# Changing an antibody Fv against an HTH crp-type domain-containing protein

The target is an HTH crp-type domain-containing protein from Gammaproteobacteria.

Target sequence: MIALLEDVTFSAIDTRLSKVLLAEESGIITLTHQELATKLGSAREVISRHLKRFEAYGWVSLNRGTVTLLDTEALGKIADKH

Starting binder, numbered sequentially along each chain: VH: QVQLQQSGAEVKKPGSSVKVSCKASGGNASKYWISWVRQAPGQGLEWMGGIIPLTGLINYAQKFQGRVTITADESTSTAYMELSSLRSEDTAVYYCAQDIIKYNYFQYWGKGTLVTVSS VL: SYVLTQPPSASGTPGQRVAISCSGSNSNIGGRKVHWYQQLPGAAPKLLIYSNNKRRSGVPDRFSGSNSGTSASLAISRLQSEDEADYYCAAGVRPNKGAVFGGGTKVTVL

A model of the two together, with the target as the first chain:
């Protein structure tokens, strides 16, 4: 119980964002930045900033209202952090 | 199951262009990234470039930059590779290969298209 | 640019074990996952092993893969005549879904 609440409460936004992105089987996420922010309990501007950083690393592509996974191995490493 | 059907063999003269097609059937075609891989006679596999049809994102191998154009028509689930300024060294079998965007390996391959460049 | 290097050939007699190495530039795979393709004479390549060590459905368990971080390896145990083929390692490279293949290894069954 407590471990689950601490996991939800204390997870870094990068880790949680990576998990949400990787959950999409196709590798194309059509959720808006606002919808992602709502899902993650964050502000749209925060999610946009993190996604732009992922794009700068070459891990995703941001265009046409979508997030396209380019490097699922890198995202997986981030998602596996506790 | 995804099946990839490629256009037929072509014979071309040096200096001309060739455009090879790759039509996908079965599966969820809009979710694929598509690559072109060639193999000269007796040689290894050489990645040429690829496209994500849904977003139009394209990447070319540096060796082919400026000579290769990769396009896709998502409404027909078809990708195209056009190679210009052909030389005899471009004689090869040209494969299309793909899988869903999440993966970075190729589970599905076309049978290949032989392009012969001779004068 | 990133290069994967394989020995040009390997051989064995039926029943033996053959291993094929795949080395990255500067002996560094760099955390990349390595995939292996089999190409029988006259055929298109076929995915054999993905993500270092996972067998594609229908691939016999005598095929195995590994990745030490500095190099990857494909092993064929209990070698059979139908294993005579070319074998290619491959990995993704950046940016934007780039890919690289090793030069290929011709396996001969003596």

All structures and binding outcomes here are predictions from a modeled interface, not measurements.

## Round 1: VH Asn104 to Glu

For binding to the target, VH Asn104 to Glu is predicted to be detrimental. This CDR-H3 asparagine has no lasting target contact, and the variant cannot be placed reliably, so contacts leave the cost of the added negative charge unexplained. The starting design remains the template, the best design so far.

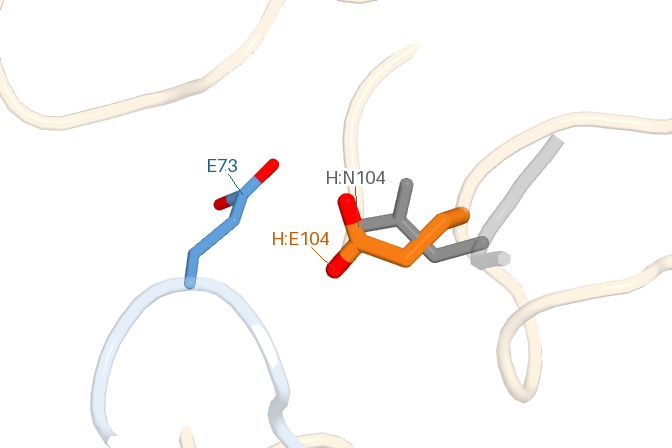
VH Asn104 to Glu near target Glu73, overlaid on the earlier pose, with the old side chain gray, the new orange and target residues blue. The close-ups each come from a single predicted structure, whose polar contacts are dashed; the discussion ignores those that don't recur across predictions.

## Round 2: VH Gly56 to Phe and Leu57 to Ile

Under VH Gly56 to Phe and Leu57 to Ile, predicted binding is worse. In CDR-H2, Gly56 makes no stable contact and Leu57 grazes target Ser61. The variant's pose is uncertain. A ring replacing glycine may strain the loop, but neither change is isolated, and neither is kept.

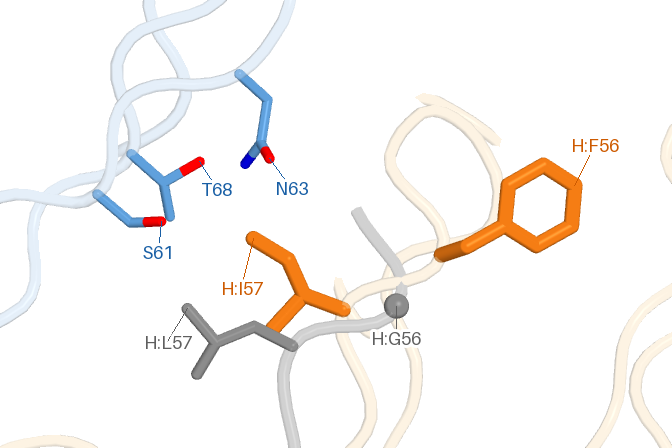
VH Gly56 to Phe and Leu57 to Ile, with target Ser61, Asn63 and Thr68.

## Round 3: VH Thr55 to Asn

Were the binder to take on VH Thr55 to Asn, the predicted result would be a large improvement in binding. The CDR-H2 threonine only brushes target Asn63, Arg64 and Thr66. Asparagine hydrogen-bonds to target Thr66 and Thr68, and its backbone takes over from VH Leu54 in bonding to target Arg64. Its amide, both donor and acceptor, appears well matched to the hydroxyls on this strand.

Elsewhere, VH Lys102 gains a backbone bond with target Ser26, and VL Arg94 settles against target Asp71. This variant becomes the template.

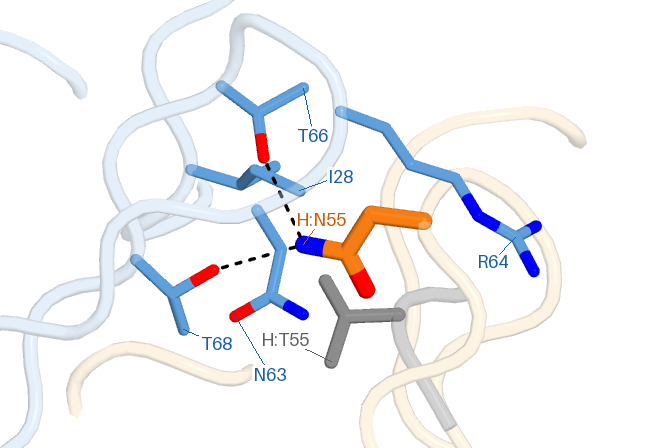
VH Thr55 to Asn, with target Ile28, Asn63, Arg64, Thr66 and Thr68.

## Round 4: VH Lys31 to Asn, VH Leu54 to Asn and VL Asn96 to Tyr

The sequence containing these three changes is predicted to bind much more loosely. In the template, VH Lys31 rests against target Ser26 and Ile28, VH Leu54 also meets Ile28, and VL Asn96 skims target Leu70. No dependable pose emerges. Polar amides may cover Ile28 poorly, though the tyrosine could also be responsible. The template stands.

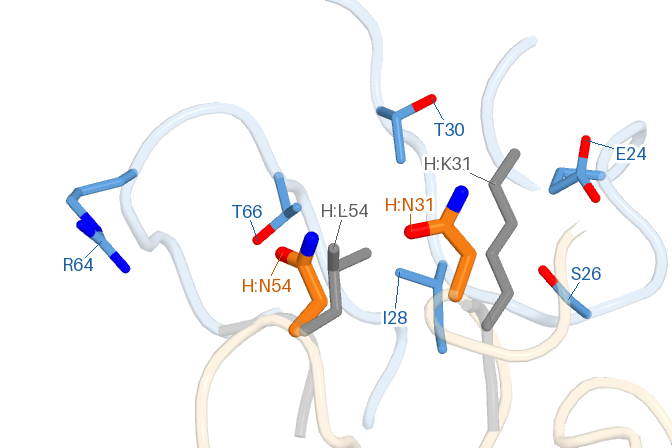
VH Lys31 to Asn and Leu54 to Asn, with target Glu24, Ser26, Ile28, Thr30, Arg64 and Thr66.

## Round 5: VH Ile52 to Val and VL Arg32 to His

Modeling VH Ile52 to Val with VL Arg32 to His suggests poorer binding. Valine sits closer against target Ile28 than isoleucine does, and histidine lightly touches target Glu73. However, VH Leu54 leaves Ile28, while VH Lys31 and Ile101 lose contacts with target Ser26. These losses may outweigh the new contacts, and both changes are dropped.

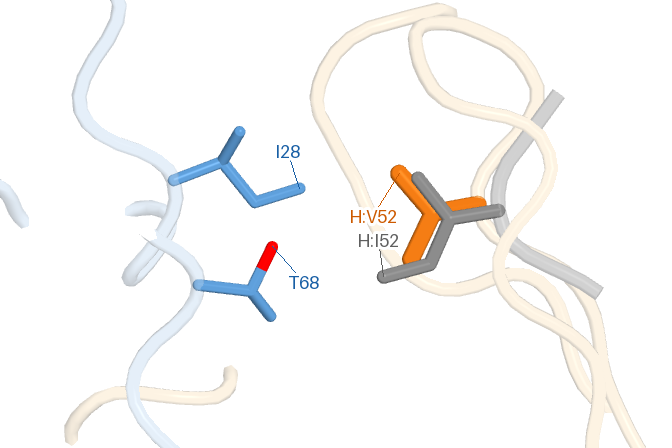
VH Ile52 to Val, with target Ile28 and Thr68.

## Round 6: VL Asn96 to Asp

Relative to the template, VL Asn96 to Asp is likely neutral for binding. This CDR-L3 position moves from grazing target Leu70 to resting on it, joined by VL Arg94 and Pro95. Meanwhile, VH Lys102 loses its backbone bond with target Ser26. Gains and losses seem to cancel, and the template is unchanged.

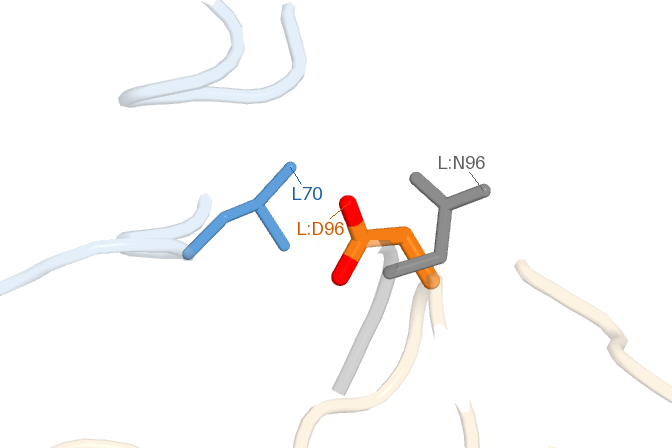
VL Asn96 to Asp, with target Leu70.

## Round 7: VH Tyr103 to Arg, VH Asn104 to Glu, VL Gly31 to Met and VL Asn96 to Asp

For binding to the target, these four changes together are predicted to be beneficial. VH Arg103 and VL Met31 give up faint contacts, VH Glu104 brushes target Thr72, and VL Asp96 again meets target Leu70. VH Lys102 gains a hydrogen bond to the backbone of target Glu24 but loses the one with Ser26.

All four enter the template. Glu104 alone is unfavorable and Asp96 alone neutral on earlier templates, so the benefit may lie in the other changes or in the combination.

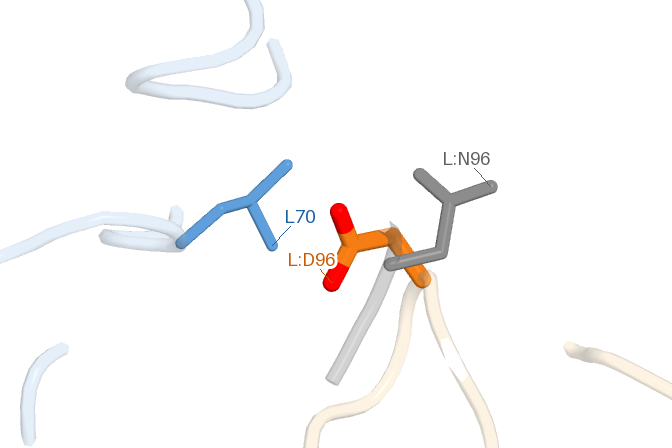
VL Asn96 to Asp, with target Leu70.

## Round 8: VH Ile100 to Thr, VH Ile101 to Glu and VL Arg94 to Asn

Under these three changes, predicted binding is far worse. In the template, VH Ile100 lies against target Glu25 and Ser26, VH Ile101 against target Ile28, and VL Arg94 bonds to the backbone of target Leu70. The variant has no trustworthy pose. A carboxylate beside nonpolar Ile28 is a plausible liability, though not tested alone. None is retained.

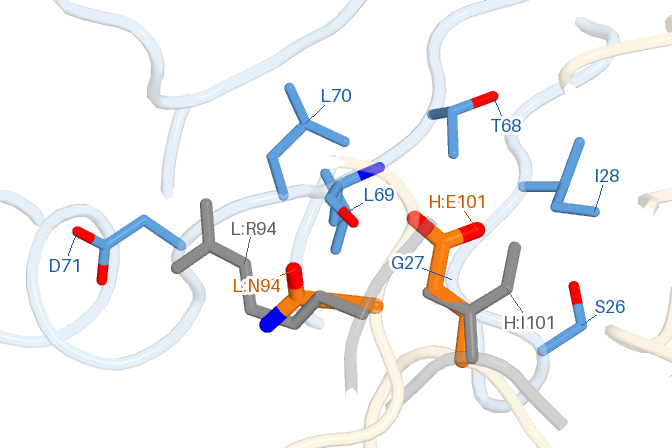
VH Ile101 to Glu and VL Arg94 to Asn, with target Ser26 to Ile28 and Thr68 to Asp71.

## Round 9: VH Ile100 to Asn, VH Lys102 to Arg and VL Arg94 to Leu

Were the binder to adopt these three changes, a large loss of binding would be expected. VH Asn100 trades packing for a hydrogen bond to the backbone of target Glu25. VH Arg102 preserves lysine's bonds to the backbone of target Leu22 and Glu24, while VL Leu94 loses hold of the target. The new bond apparently cannot offset the lost contacts, and the template stands.

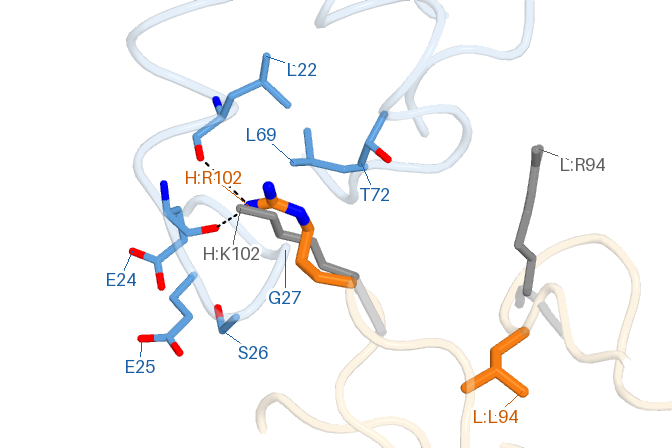
VH Lys102 to Arg and VL Arg94 to Leu, with target Leu22, Glu24 to Gly27, Leu69 and Thr72.

## Round 10: VH Tyr32 to Arg and Trp33 to Phe

The sequence containing VH Tyr32 to Arg and Trp33 to Phe is predicted to bind more tightly. Neither CDR-H1 position holds a target contact before or after. VL Arg94 gains a hydrogen bond to the backbone of target Gly58, so the effect may be indirect. Both changes join the template.

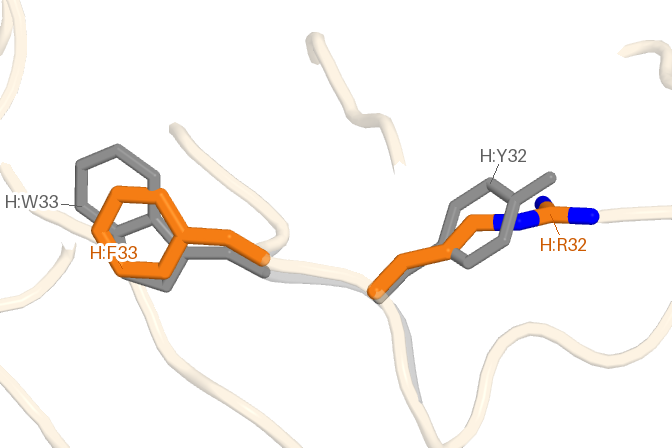
VH Tyr32 to Arg and Trp33 to Phe, with no target residue close enough to draw.

## Round 11: VH Asp99 to Asn, VL Arg32 to His and VL Arg56 to Pro

Modeling these three changes suggests better binding. Only VL His32, in CDR-L1, engages the target, lying against Glu73 where arginine has no stable contact. VH Leu54 returns to target Ile28 and VH Ile101 reaches target Thr68, although VH Lys102 loses some contacts. All three are carried forward. His32 also appears in the weaker variant of round 5, so it cannot simply take the credit.

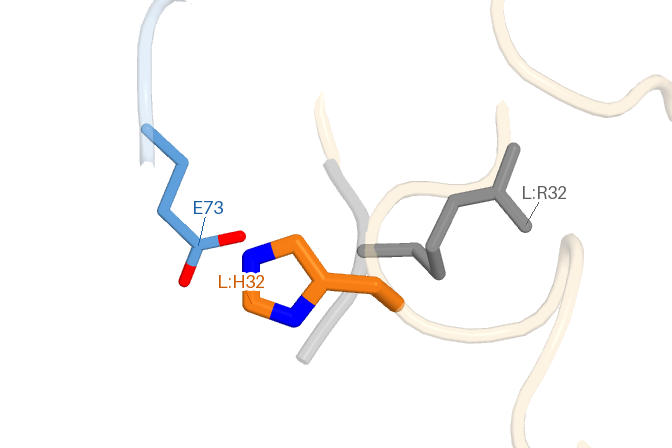
VL Arg32 to His, with target Glu73.

## Round 12: VH Gly56 to Arg, VH Ile101 to Thr and VL Pro95 to Ala

Relative to the template, these three changes are likely very detrimental to binding. VH Arg56 brings positive charge close to target Arg64. VH Thr101 loses isoleucine's backbone bond with target Ser26 and its packing against Gly27, Ile28 and Thr68. VL Ala95 scarcely reaches target Leu70, where proline fits closely. Repulsion and lost packing may both contribute, and all three are discarded.

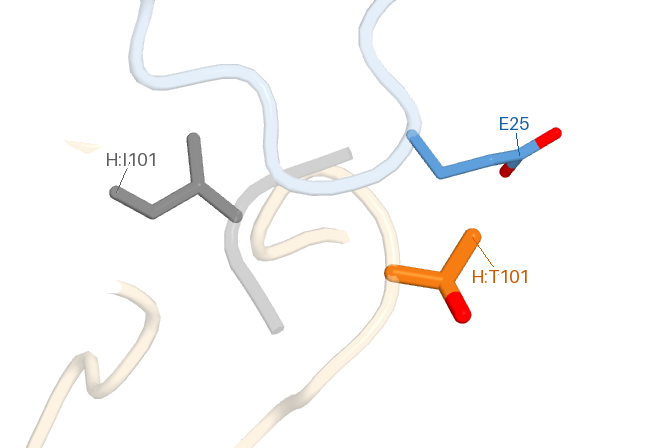
VH Ile101 to Thr near target Glu25, with the old binder overlaid on the new pose.

## Round 13: VH Asn55 to Lys

For binding to the target, VH Asn55 to Lys is predicted to be strongly detrimental. Lysine still leans on target Thr66, but the hydrogen bonds to Asn63, Arg64, Thr66 and Thr68 disappear. With threonine also inferior here, the site seems to need an amide's particular reach and geometry. Asn55 stays.

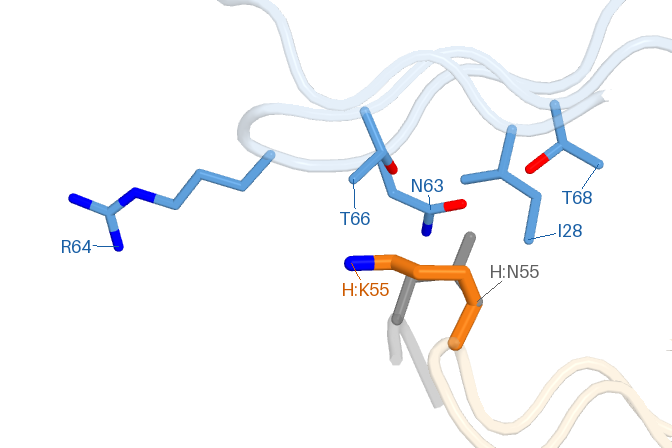
VH Asn55 to Lys, with target Ile28, Asn63, Arg64, Thr66 and Thr68.

## Round 14: VH Ile52 to Met and VL Arg94 to Met

Under VH Ile52 to Met and VL Arg94 to Met, predicted binding is much worse. VH Met52 presses against target Ile28, but VL Met94 cannot make arginine's bonds to the backbone of target Gly58 and Leu70. The pose shifts, and VH Asn55 loses its bond to target Asn63. Either change could drive the movement, and neither is kept.

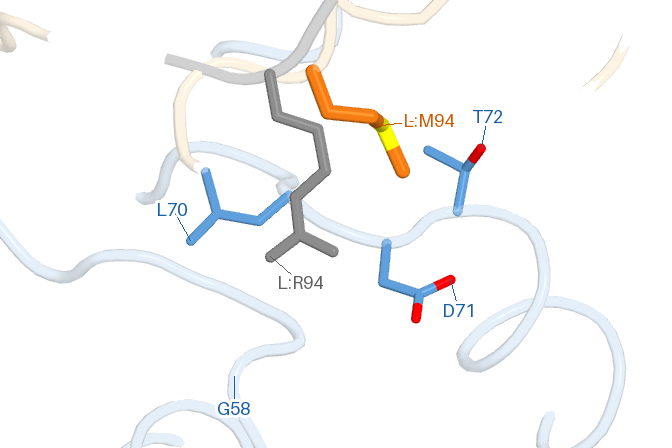
VL Arg94 to Met, with target Gly58, Leu70, Asp71 and Thr72.

## Round 15: VL His32 to Lys and Arg94 to Val

Were the binder to take on VL His32 to Lys and Arg94 to Val, little change in binding would be expected. Lysine only grazes target Glu73 despite its opposite charge. Valine gives up arginine's hydrogen bonds yet stays against target Leu70, suggesting that those bonds are dispensable when this packing survives. The template is unchanged.

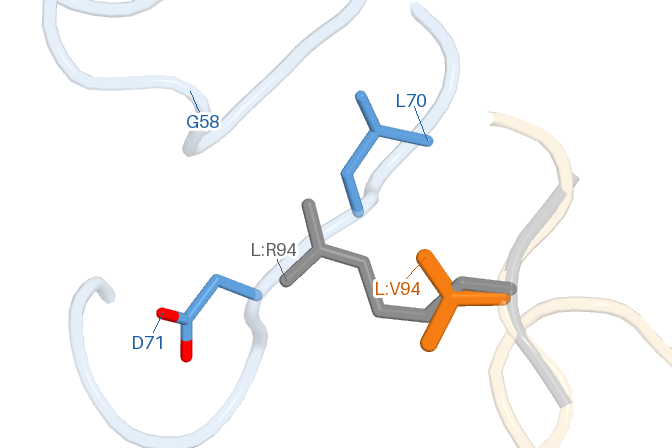
VL Arg94 to Val, with target Gly58, Leu70 and Asp71.

## Round 16: VL Asp96 to Arg

The sequence containing VL Asp96 to Arg is predicted to bind far more loosely. Arginine still contacts target Leu70, but nearby VL Arg94 loses both its packing there and its hydrogen bonds. Since asparagine and aspartate perform alike at position 96, added bulk or positive charge probably unsettles the loop. Asp96 stays.

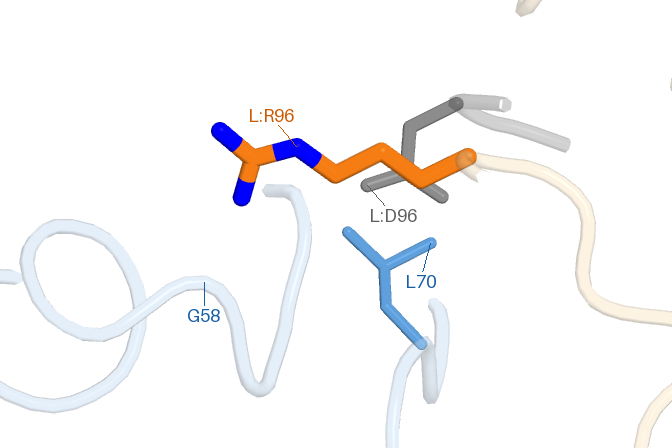
VL Asp96 to Arg, with target Gly58 and Leu70.

## Round 17: VH Leu57 to Ile and Ile101 to Val

Modeling VH Leu57 to Ile with Ile101 to Val suggests essentially unchanged binding. Valine keeps the backbone bond with target Ser26 and the contact with Ile28. It no longer covers target Thr68, but VH Ile57 now lies against Thr68 and Asn63, perhaps compensating. The template stands.

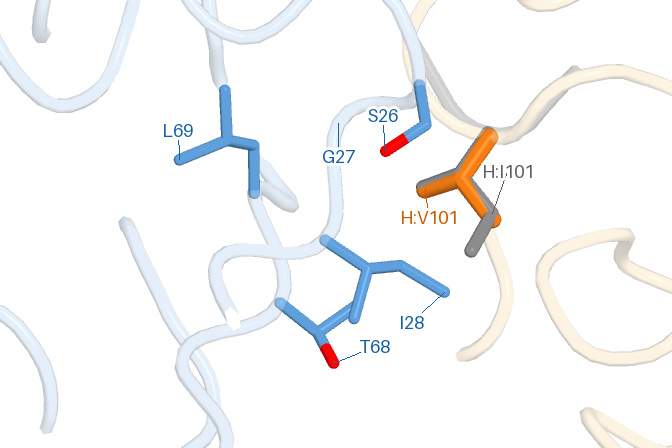
VH Ile101 to Val, with target Ser26, Gly27, Ile28, Thr68 and Leu69.

## Round 18: VH Leu54 to Ala and VL Arg94 to Pro

Relative to the template, VH Leu54 to Ala with VL Arg94 to Pro is likely very detrimental to binding. The variant cannot be positioned with confidence. Alanine may be too short to reach target Ile28 as leucine does, while proline lacks arginine's hydrogen-bond donors and may distort CDR-L3. Neither is adopted.

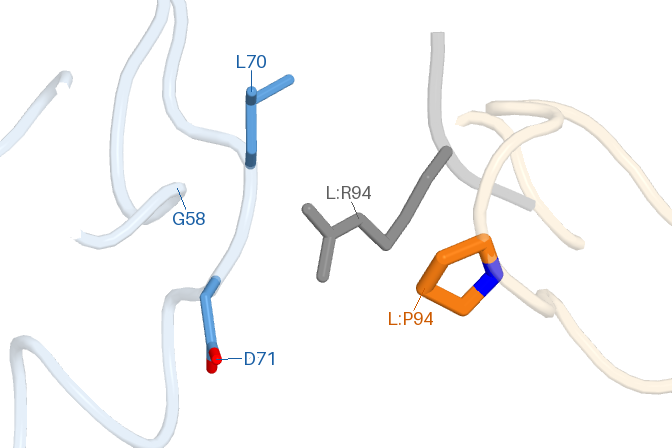
VL Arg94 to Pro, overlaid on the earlier pose, with target Gly58, Leu70 and Asp71.

## The final design

The best design is the template from round 11, predicted to bind far better than the start, with a confidently modeled interface. It carries VH Arg32, Phe33, Asn55, Asn99, Arg103 and Glu104, and VL Met31, His32, Pro56 and Asp96.

Final sequence: VH: QVQLQQSGAEVKKPGSSVKVSCKASGGNASKRFISWVRQAPGQGLEWMGGIIPLNGLINYAQKFQGRVTITADESTSTAYMELSSLRSEDTAVYYCAQNIIKREYFQYWGKGTLVTVSS VL: SYVLTQPPSASGTPGQRVAISCSGSNSNIGMHKVHWYQQLPGAAPKLLIYSNNKRPSGVPDRFSGSNSGTSASLAISRLQSEDEADYYCAAGVRPDKGAVFGGGTKVTVL

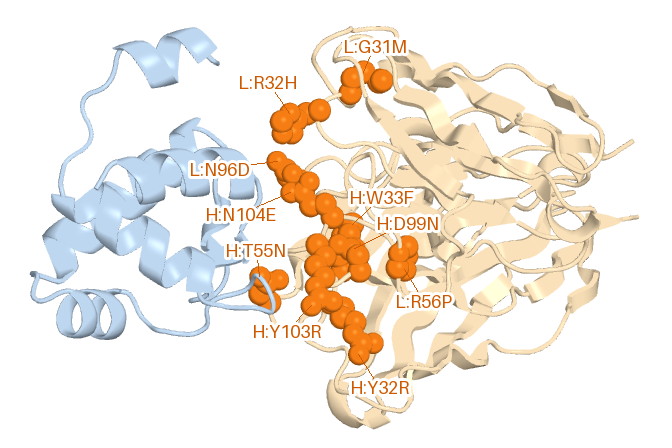
The final complex, with the target pale blue, the binder pale orange and side chains that differ from the start as orange spheres.

## What this target wants from a binder

The predictions most clearly favor asparagine at VH 55, hydrogen-bonding along the target's Asn63 to Thr68 stretch. Around target Ser26 and Ile28, they favor nonpolar side chains at VH 54, 100 and 101, supported by VH Lys31, with Lys102 bonding to the backbone of target Leu22. At target Leu70, they favor close packing by CDR-L3: arginine or possibly valine at VL 94, proline at 95, and a small aspartate or asparagine at 96. VL His32 adds contact with target Glu73.

The models disfavor lysine at VH 55 and arginine at VL 96, each tested alone. Combined changes also argue, less directly, against large residues at VH 56 and against polar or much smaller replacements in the nonpolar patch facing target Ile28.